Side-chain swaps in a minibinder against glutamate--tRNA ligase

The target was glutamate--tRNA ligase from Merdimmobilis hominis.

Target sequence: MDFFDQLPEYETALYVHKKMKTTEEIALDSLKACLPVLETLPVWEETAIHDSMMALVEEKGIKNGQMLWPLRTALSGKPTSPGGAIELADILGREESIRRINKGIELLEKC

Starting binder sequence: DPEYYAAYPGPAAARLIYSPEYQRVFREFRRKLRAARRAGRTRLYERSRRRFIEHADGPDGIVSLATLKALVADLRAQ

Predicted structure:
């Protein structure tokens, strides 16, 4: 059985969050930016994932939520999740996280 | 910060994921899951991950506290 196919179908409106100051355009930009960083991360652990995403946020000059909300949304495909992007990425593992990020980019580009 | 997790939670989902008990059990789940991986208990690790990912038995399709507690118990007992 391939449990990695458990990402629900979802609408790109999930990427929009007033408090996190995200739009679909911001979300697409954030997902495209995080993908190569996560693909090349030397070790897949919560600390390494967290530090790489915070460094990317600083480099882009955006707010934490503008990176973490799009990432959380891509990883969960749900309006809510028990943890944030970093926790979900760790539980899912590198390969499945990257697959879900690519799916999110694909959906956002169709808008 | 739990606010980063929820775009449009219903009141029940918000009460669940923002509760100290839920967050405490979720931290324990992640800790135990990581320990199982490090110990090479691959089937337990994969089963527990799958159950977390697949079970949306709480409000707004998040994992319920009961299921999360069961996951922790399974990881503890083996």
């Amino acid at each position: 059985m391939d449990f990695f196919d458990q990402l629900p179908e979802y609408e790109t409106a999930l990427y929009v969050h007033k408090k996190m100051k995200t739009t679909e355009e911001i979300a697409l930009d954030s997902l495209k930016a995080c993908l190569p960083v996560l693909e090349t991360l030397p070790v897949w652990e919560e600390t390494a994932i967290h530090d790489s995403m915070m460094a990317l946020v600083e480099e882009k000059g955006i707010k934490n939520g503008q990176m973490l909300w799009p990432l959380r949304t891509a990883l969960s495909g749900k309006p809510t999740s028990p943890g944030g992007a970093i926790e979900l990425a760790d539980i899912l593992g590198r390969e499945e996280s990257i697959r879900r990020i690519n799916k999110g980019i694909e959906l956002l580009e169709k808008c | 910060d739990p606010e980063y997790y929820a775009a449009y939670p219903g009141p029940a989902a918000a009460r669940l994921i923002y509760s100290p008990e839920y967050q405490r059990v979720f931290r324990e789940f992640r800790r135990k899951l990581r320990a199982a991986r490090r110990a090479g208990r691959t089937r337990l690790y994969e089963r527990s991950r799958r159950r977390f990912i697949e079970h949306a038995d709480g409000p707004d399709g998040i994992v319920s506290l009961a299921t999360l507690k069961a996951l922790v118990a399974d990881l503890r007992a083996q």

All structures and binding effects were predicted from modelled interfaces rather than measured.

The first mutant was E3F+D57L. Binder loop residue E3 had grazed target H17, K19 and M20, while D57 in helix 3 had no steady partner. Predicted binding showed a large gain over the starting design, and the mutant became the incumbent, the base for subsequent swaps. In a shifted pose, L57 lay against target S76, L88 and L92, and binder G58 gained a backbone hydrogen bond to target K78. Binder F3 made no steady contact, and its neighbours Y4 and Y5 lost packing. Burial of leucine against leucines probably helped, although the swaps were not separated.

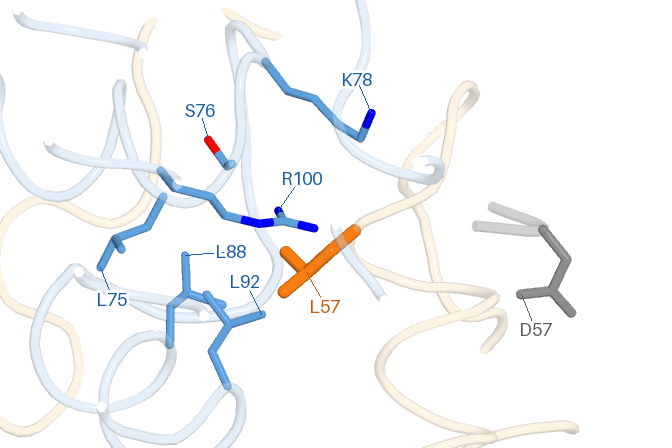
D57L near target S76, K78, L88 and L92, with the old binder laid onto the new pose (old side chain gray, new orange, target blue). Dashes in these pictures mark polar contacts in a single prediction; only those that persist from model to model count as bonds in the text.

P9K+I53E altered a loop proline that brushed target T80 and a helix 3 isoleucine resting on target F3, I91 and L92. The mutant was predicted to be a far worse binder than the incumbent. It could not be placed reliably, plausibly because a carboxylate suits that nonpolar patch poorly.

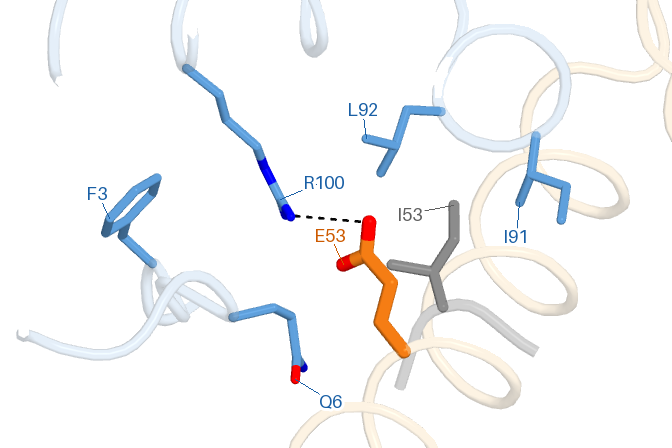
I53E with target F3, Q6, I91 and L92.

In I17A+E54K, I17 of helix 1 had skimmed target T80, S81 and P82, and E54 of helix 3 had leaned on target Q6. Modelled engagement persisted almost unchanged, and the incumbent was retained. A17 had no steady partner and K54 only grazed Q6, suggesting that the original contacts contributed little.

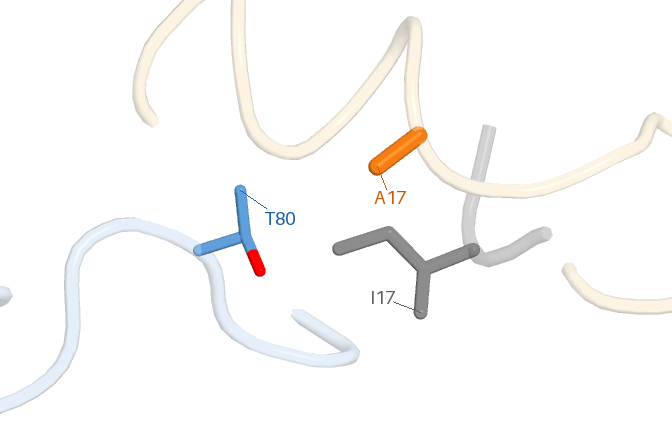
I17A with target T80, the old binder laid onto the new pose.

A7S+F26L changed a loop alanine lightly touching target W69 and P79, and a helix 2 phenylalanine covering target P82, G83, E87 and I91. The pair pushed predicted binding sharply downward. S7 made only glancing contacts, and L26 reached P82 alone; leucine probably could not span the surface that the ring had covered.

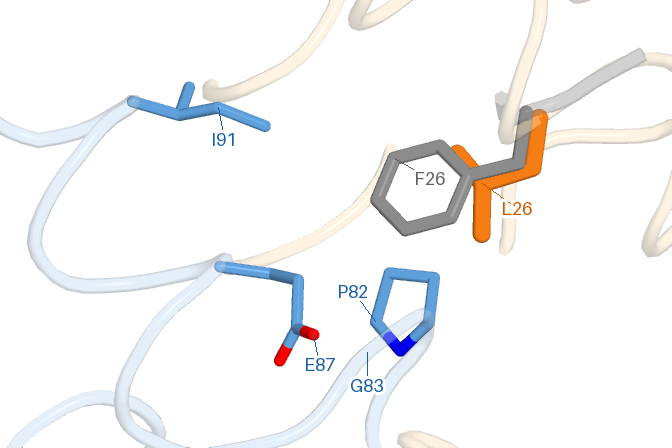
F26L with target P82, G83, E87 and I91.

Before A14N+R30Q, A14 in helix 1 had grazed target T80, and R30 in helix 2 had formed a salt bridge with target E46 while lying along E87 and I91. Computed binding showed a loss relative to the incumbent. N14 had no steady partner, although binder P9 settled onto T80. Q30 hydrogen-bonded to E46, probably a poorer match for that acid than a positive charge.

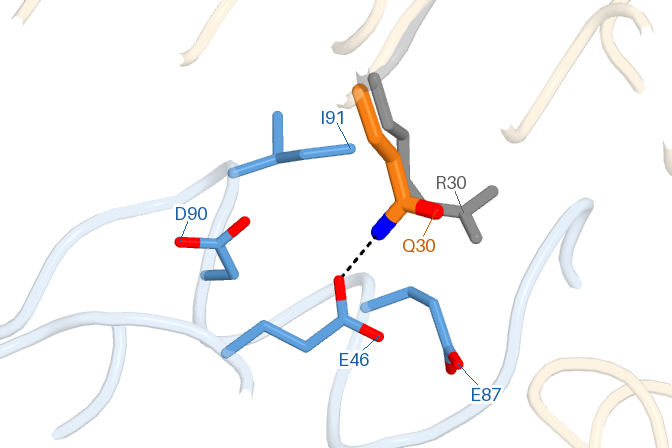
R30Q with target E46, E87, D90 and I91.

P9D+Y18S replaced the loop proline near target T80 and a helix 1 tyrosine without a steady partner. The mutant was predicted to be a better binder and became the incumbent. D9 merely brushed target H17 and S18 engaged nothing steadily, so the contacts did not explain the gain.

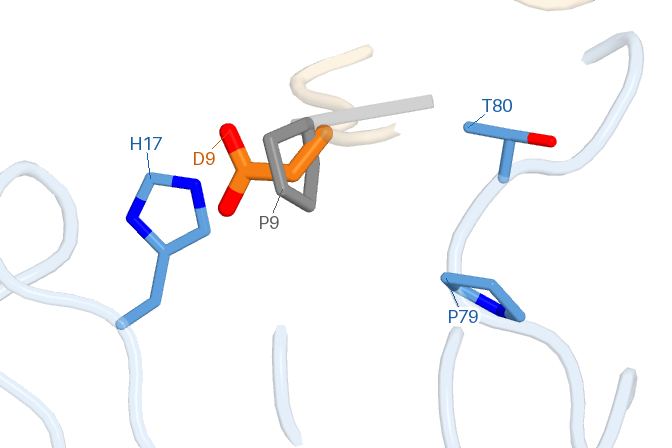
P9D with target H17, P79 and T80.

In L33V+R49L, L33 of helix 2 had only skimmed target I91, whereas R49 of helix 3 had packed against target F3 and I91 and hydrogen-bonded to the backbone of I91 and L92. Predicted engagement waned sharply. No dependable pose emerged, perhaps because a leucine side chain cannot donate those hydrogen bonds.

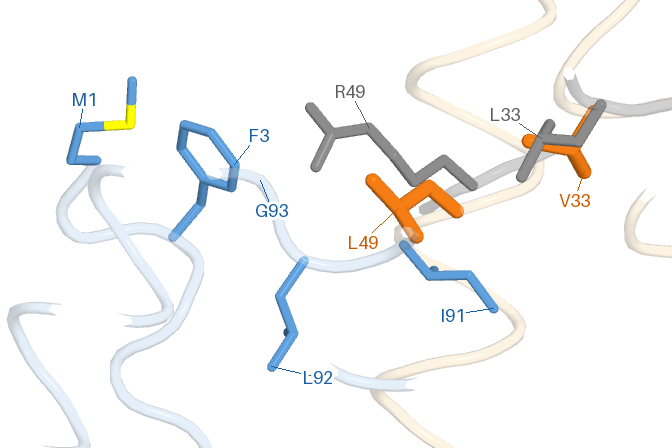
L33V+R49L with target F3, I91, L92 and G93.

A56H+L57D changed adjacent helix 3 residues, A56 resting on target P82 and L57 on target S76, L88 and L92. Together they pushed computed binding far downward. The pose shifted: H56 hydrogen-bonded to target K78, D57 had no steady partner, and binder I53 and G58 lost their respective contacts with target Q6 and K78. Added bulk combined with lost nonpolar packing may have unseated the helix.

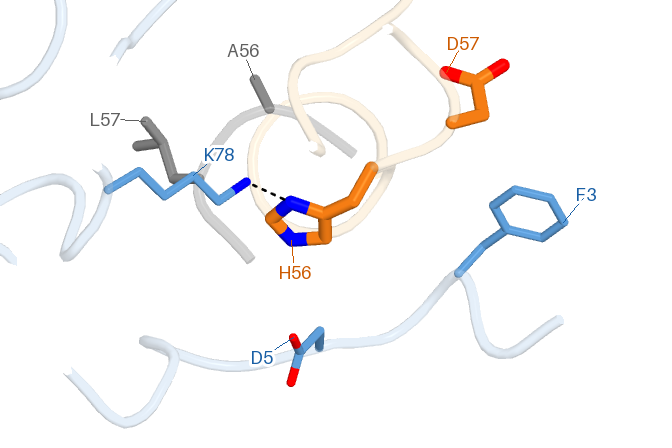
A56H+L57D with target F3, D5 and K78, the old binder laid onto the new pose.

I17Y+E54D replaced I17, now lying against target S81 and P82, and E54, still against target Q6. Predicted binding was roughly at parity with the incumbent, which was kept. Y17 preserved both contacts while the shorter D54 scarcely reached Q6, suggesting some latitude at both sites.

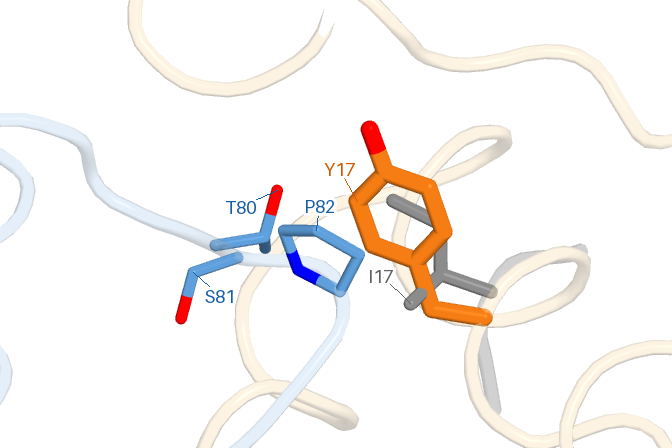
I17Y with target T80, S81 and P82.

In Q23R+I53M, Q23 of helix 2 had lacked a steady partner, while I53 had touched target F3, Q6 and L92. The mutant was modelled as a much worse binder. R23 remained unengaged, M53 exchanged Q6 for target I91, and binder G61 lost its backbone hydrogen bond to target K78. Flexible methionine may have seated the helix less well than branched isoleucine.

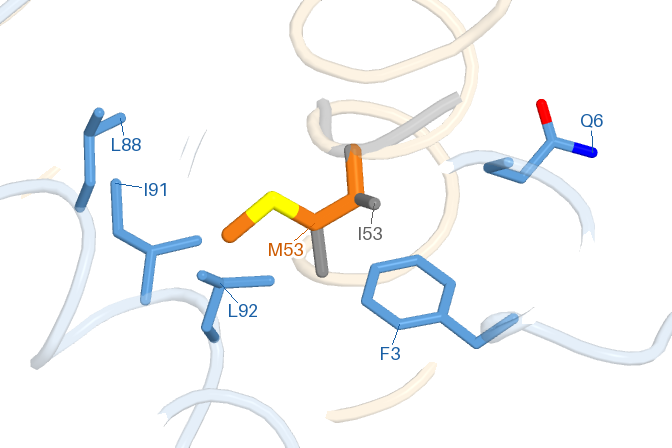
I53M with target F3, Q6, I91 and L92.

R34Y+F52R replaced a helix 2 arginine salt-bridged to target E46 and a helix 3 phenylalanine nestled against target P82, L88 and I91. Expected engagement waned steeply. The binder found no reliable placement, consistent with losing a charge pair while forcing a charge onto a nonpolar surface.

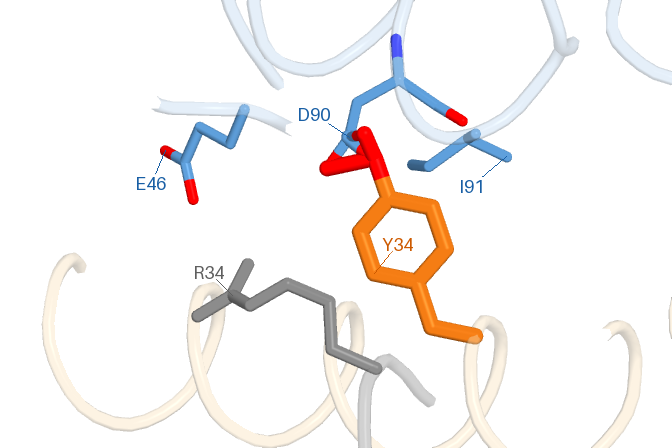
R34Y with target E46, D90 and I91.

A14L+E54A altered residues that packed against target T80 and Q6, respectively. The swaps pushed predicted binding downward. L14 had no steady contact and A54 hardly reached Q6. Position 14 may favor a small residue, as asparagine there also accompanied a loss, but neither swap was tested alone.

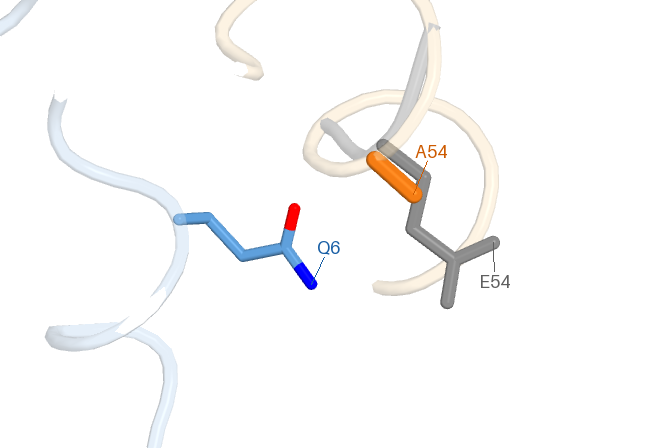
E54A with target Q6.

E54R+L57D replaced the glutamate beside target Q6 and the leucine on target S76, L88 and L92. Computed binding came out near parity, and the incumbent stayed. R54 had no steady partner, and binder I53 and G61 released target Q6 and K78, respectively. However, D57 formed a backbone hydrogen bond to K78 and a salt bridge with target R100. These bonds, absent in A56H+L57D, may have offset the lost packing.

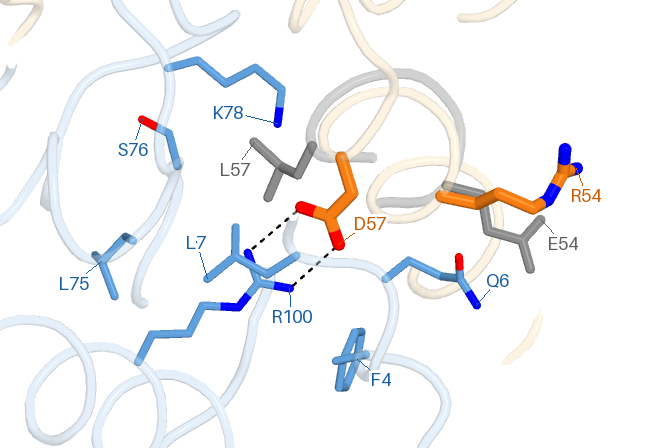
E54R+L57D with target Q6, S76, K78 and R100.

In I53M+G61P, I53 had rested on target F3, Q6 and L92, and loop residue G61 had bonded through its backbone to target K78. The mutant was predicted to be a far poorer binder. M53 touched only target I91 and L92, and P61 grazed target K78 and T80. Proline's restricted backbone may have distorted the loop, though methionine had already accompanied a large loss without it.

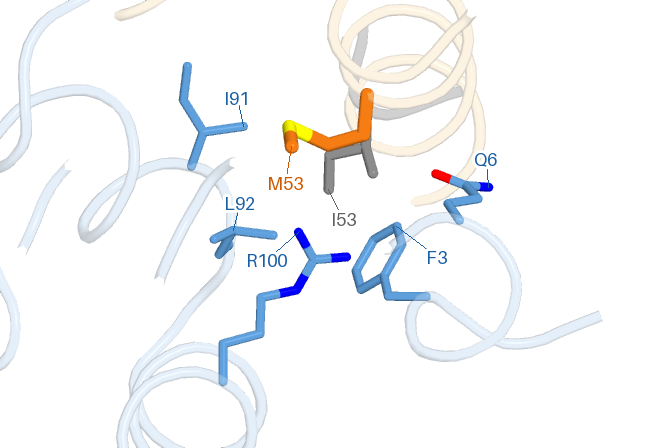
I53M with target F3, Q6, I91, L92 and R100.

R37D+G61D changed a helix 2 arginine salt-bridged to target D90 and the glycine bonded to target K78. Modelled engagement fell away sharply. No trustworthy pose resulted; repulsion between D37 and D90 and reduced loop flexibility were both plausible causes.

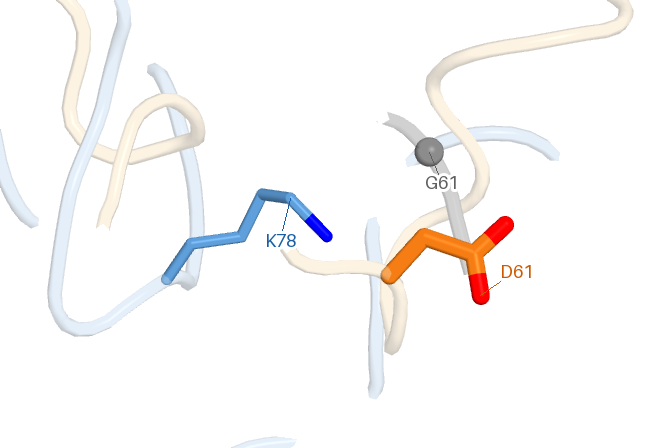
G61D with target K78, the mutant laid onto the earlier design's pose.

F52V+G61D paired that glycine swap with replacement of the ring lying on target P82, L88 and I91. This drove predicted binding far downward. V52 only brushed I91, and D61 grazed target K78 without the hydrogen bond. Valine was probably too small for the site, although either swap could have caused the loss.

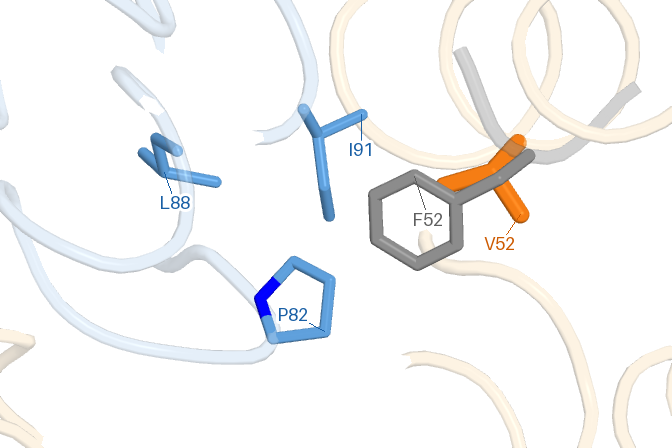
F52V with target P82, L88 and I91.

Y8I+L57A replaced an unengaged loop tyrosine and the leucine contacting target S76, L88 and L92. Predicted binding showed a large loss relative to the incumbent. I8 skimmed target T80, while A57 touched target Q6 and bonded through its backbone to target K78, which binder G61 released. Alanine apparently supplied neither leucine's burial nor the salt bridge that aspartate could sometimes make.

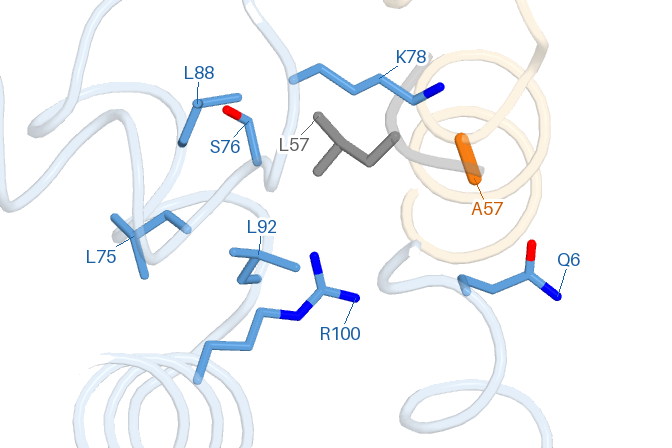
L57A with target Q6, S76, K78, L88 and L92.

The best design overall therefore carried E3F+P9D+Y18S+D57L. Its interface was modelled with confidence, and it was predicted to bind far better than the starting binder.

Final binder sequence: DPFYYAAYDGPAAARLISSPEYQRVFREFRRKLRAARRAGRTRLYERSRRRFIEHALGPDGIVSLATLKALVADLRAQ

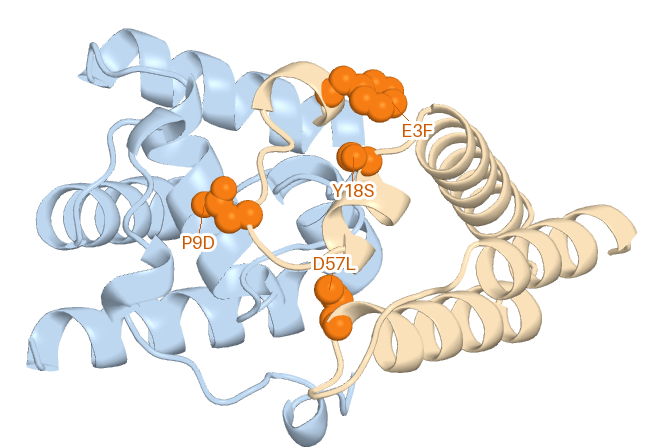
The final complex, with the target pale blue, the binder pale orange and side chains differing from the start as orange spheres.

Because swaps came in pairs, the preferences of individual positions remained inferences. The predictions favored a nonpolar core over target F3, P82, L88, I91 and L92, built from aromatic rings at binder positions 26 and 52, isoleucine at 53, a small residue at 56 and leucine at 57. Aspartate at 57 kept pace only in the mutant where it paired with target R100. Around this core, they favored binder arginines at 30, 34 and 37 facing target E46 and D90, arginine at 49 to bond the target backbone, and glycine at 61 in the loop beside target K78.

Binder positions 17 and 54 appeared more permissive, while alanine seemed the safer choice at 14. The predictions argued against charges at 52 or 53, methionine at 53, smaller nonpolar residues in the core, removal of those arginines, and proline or aspartate at 61.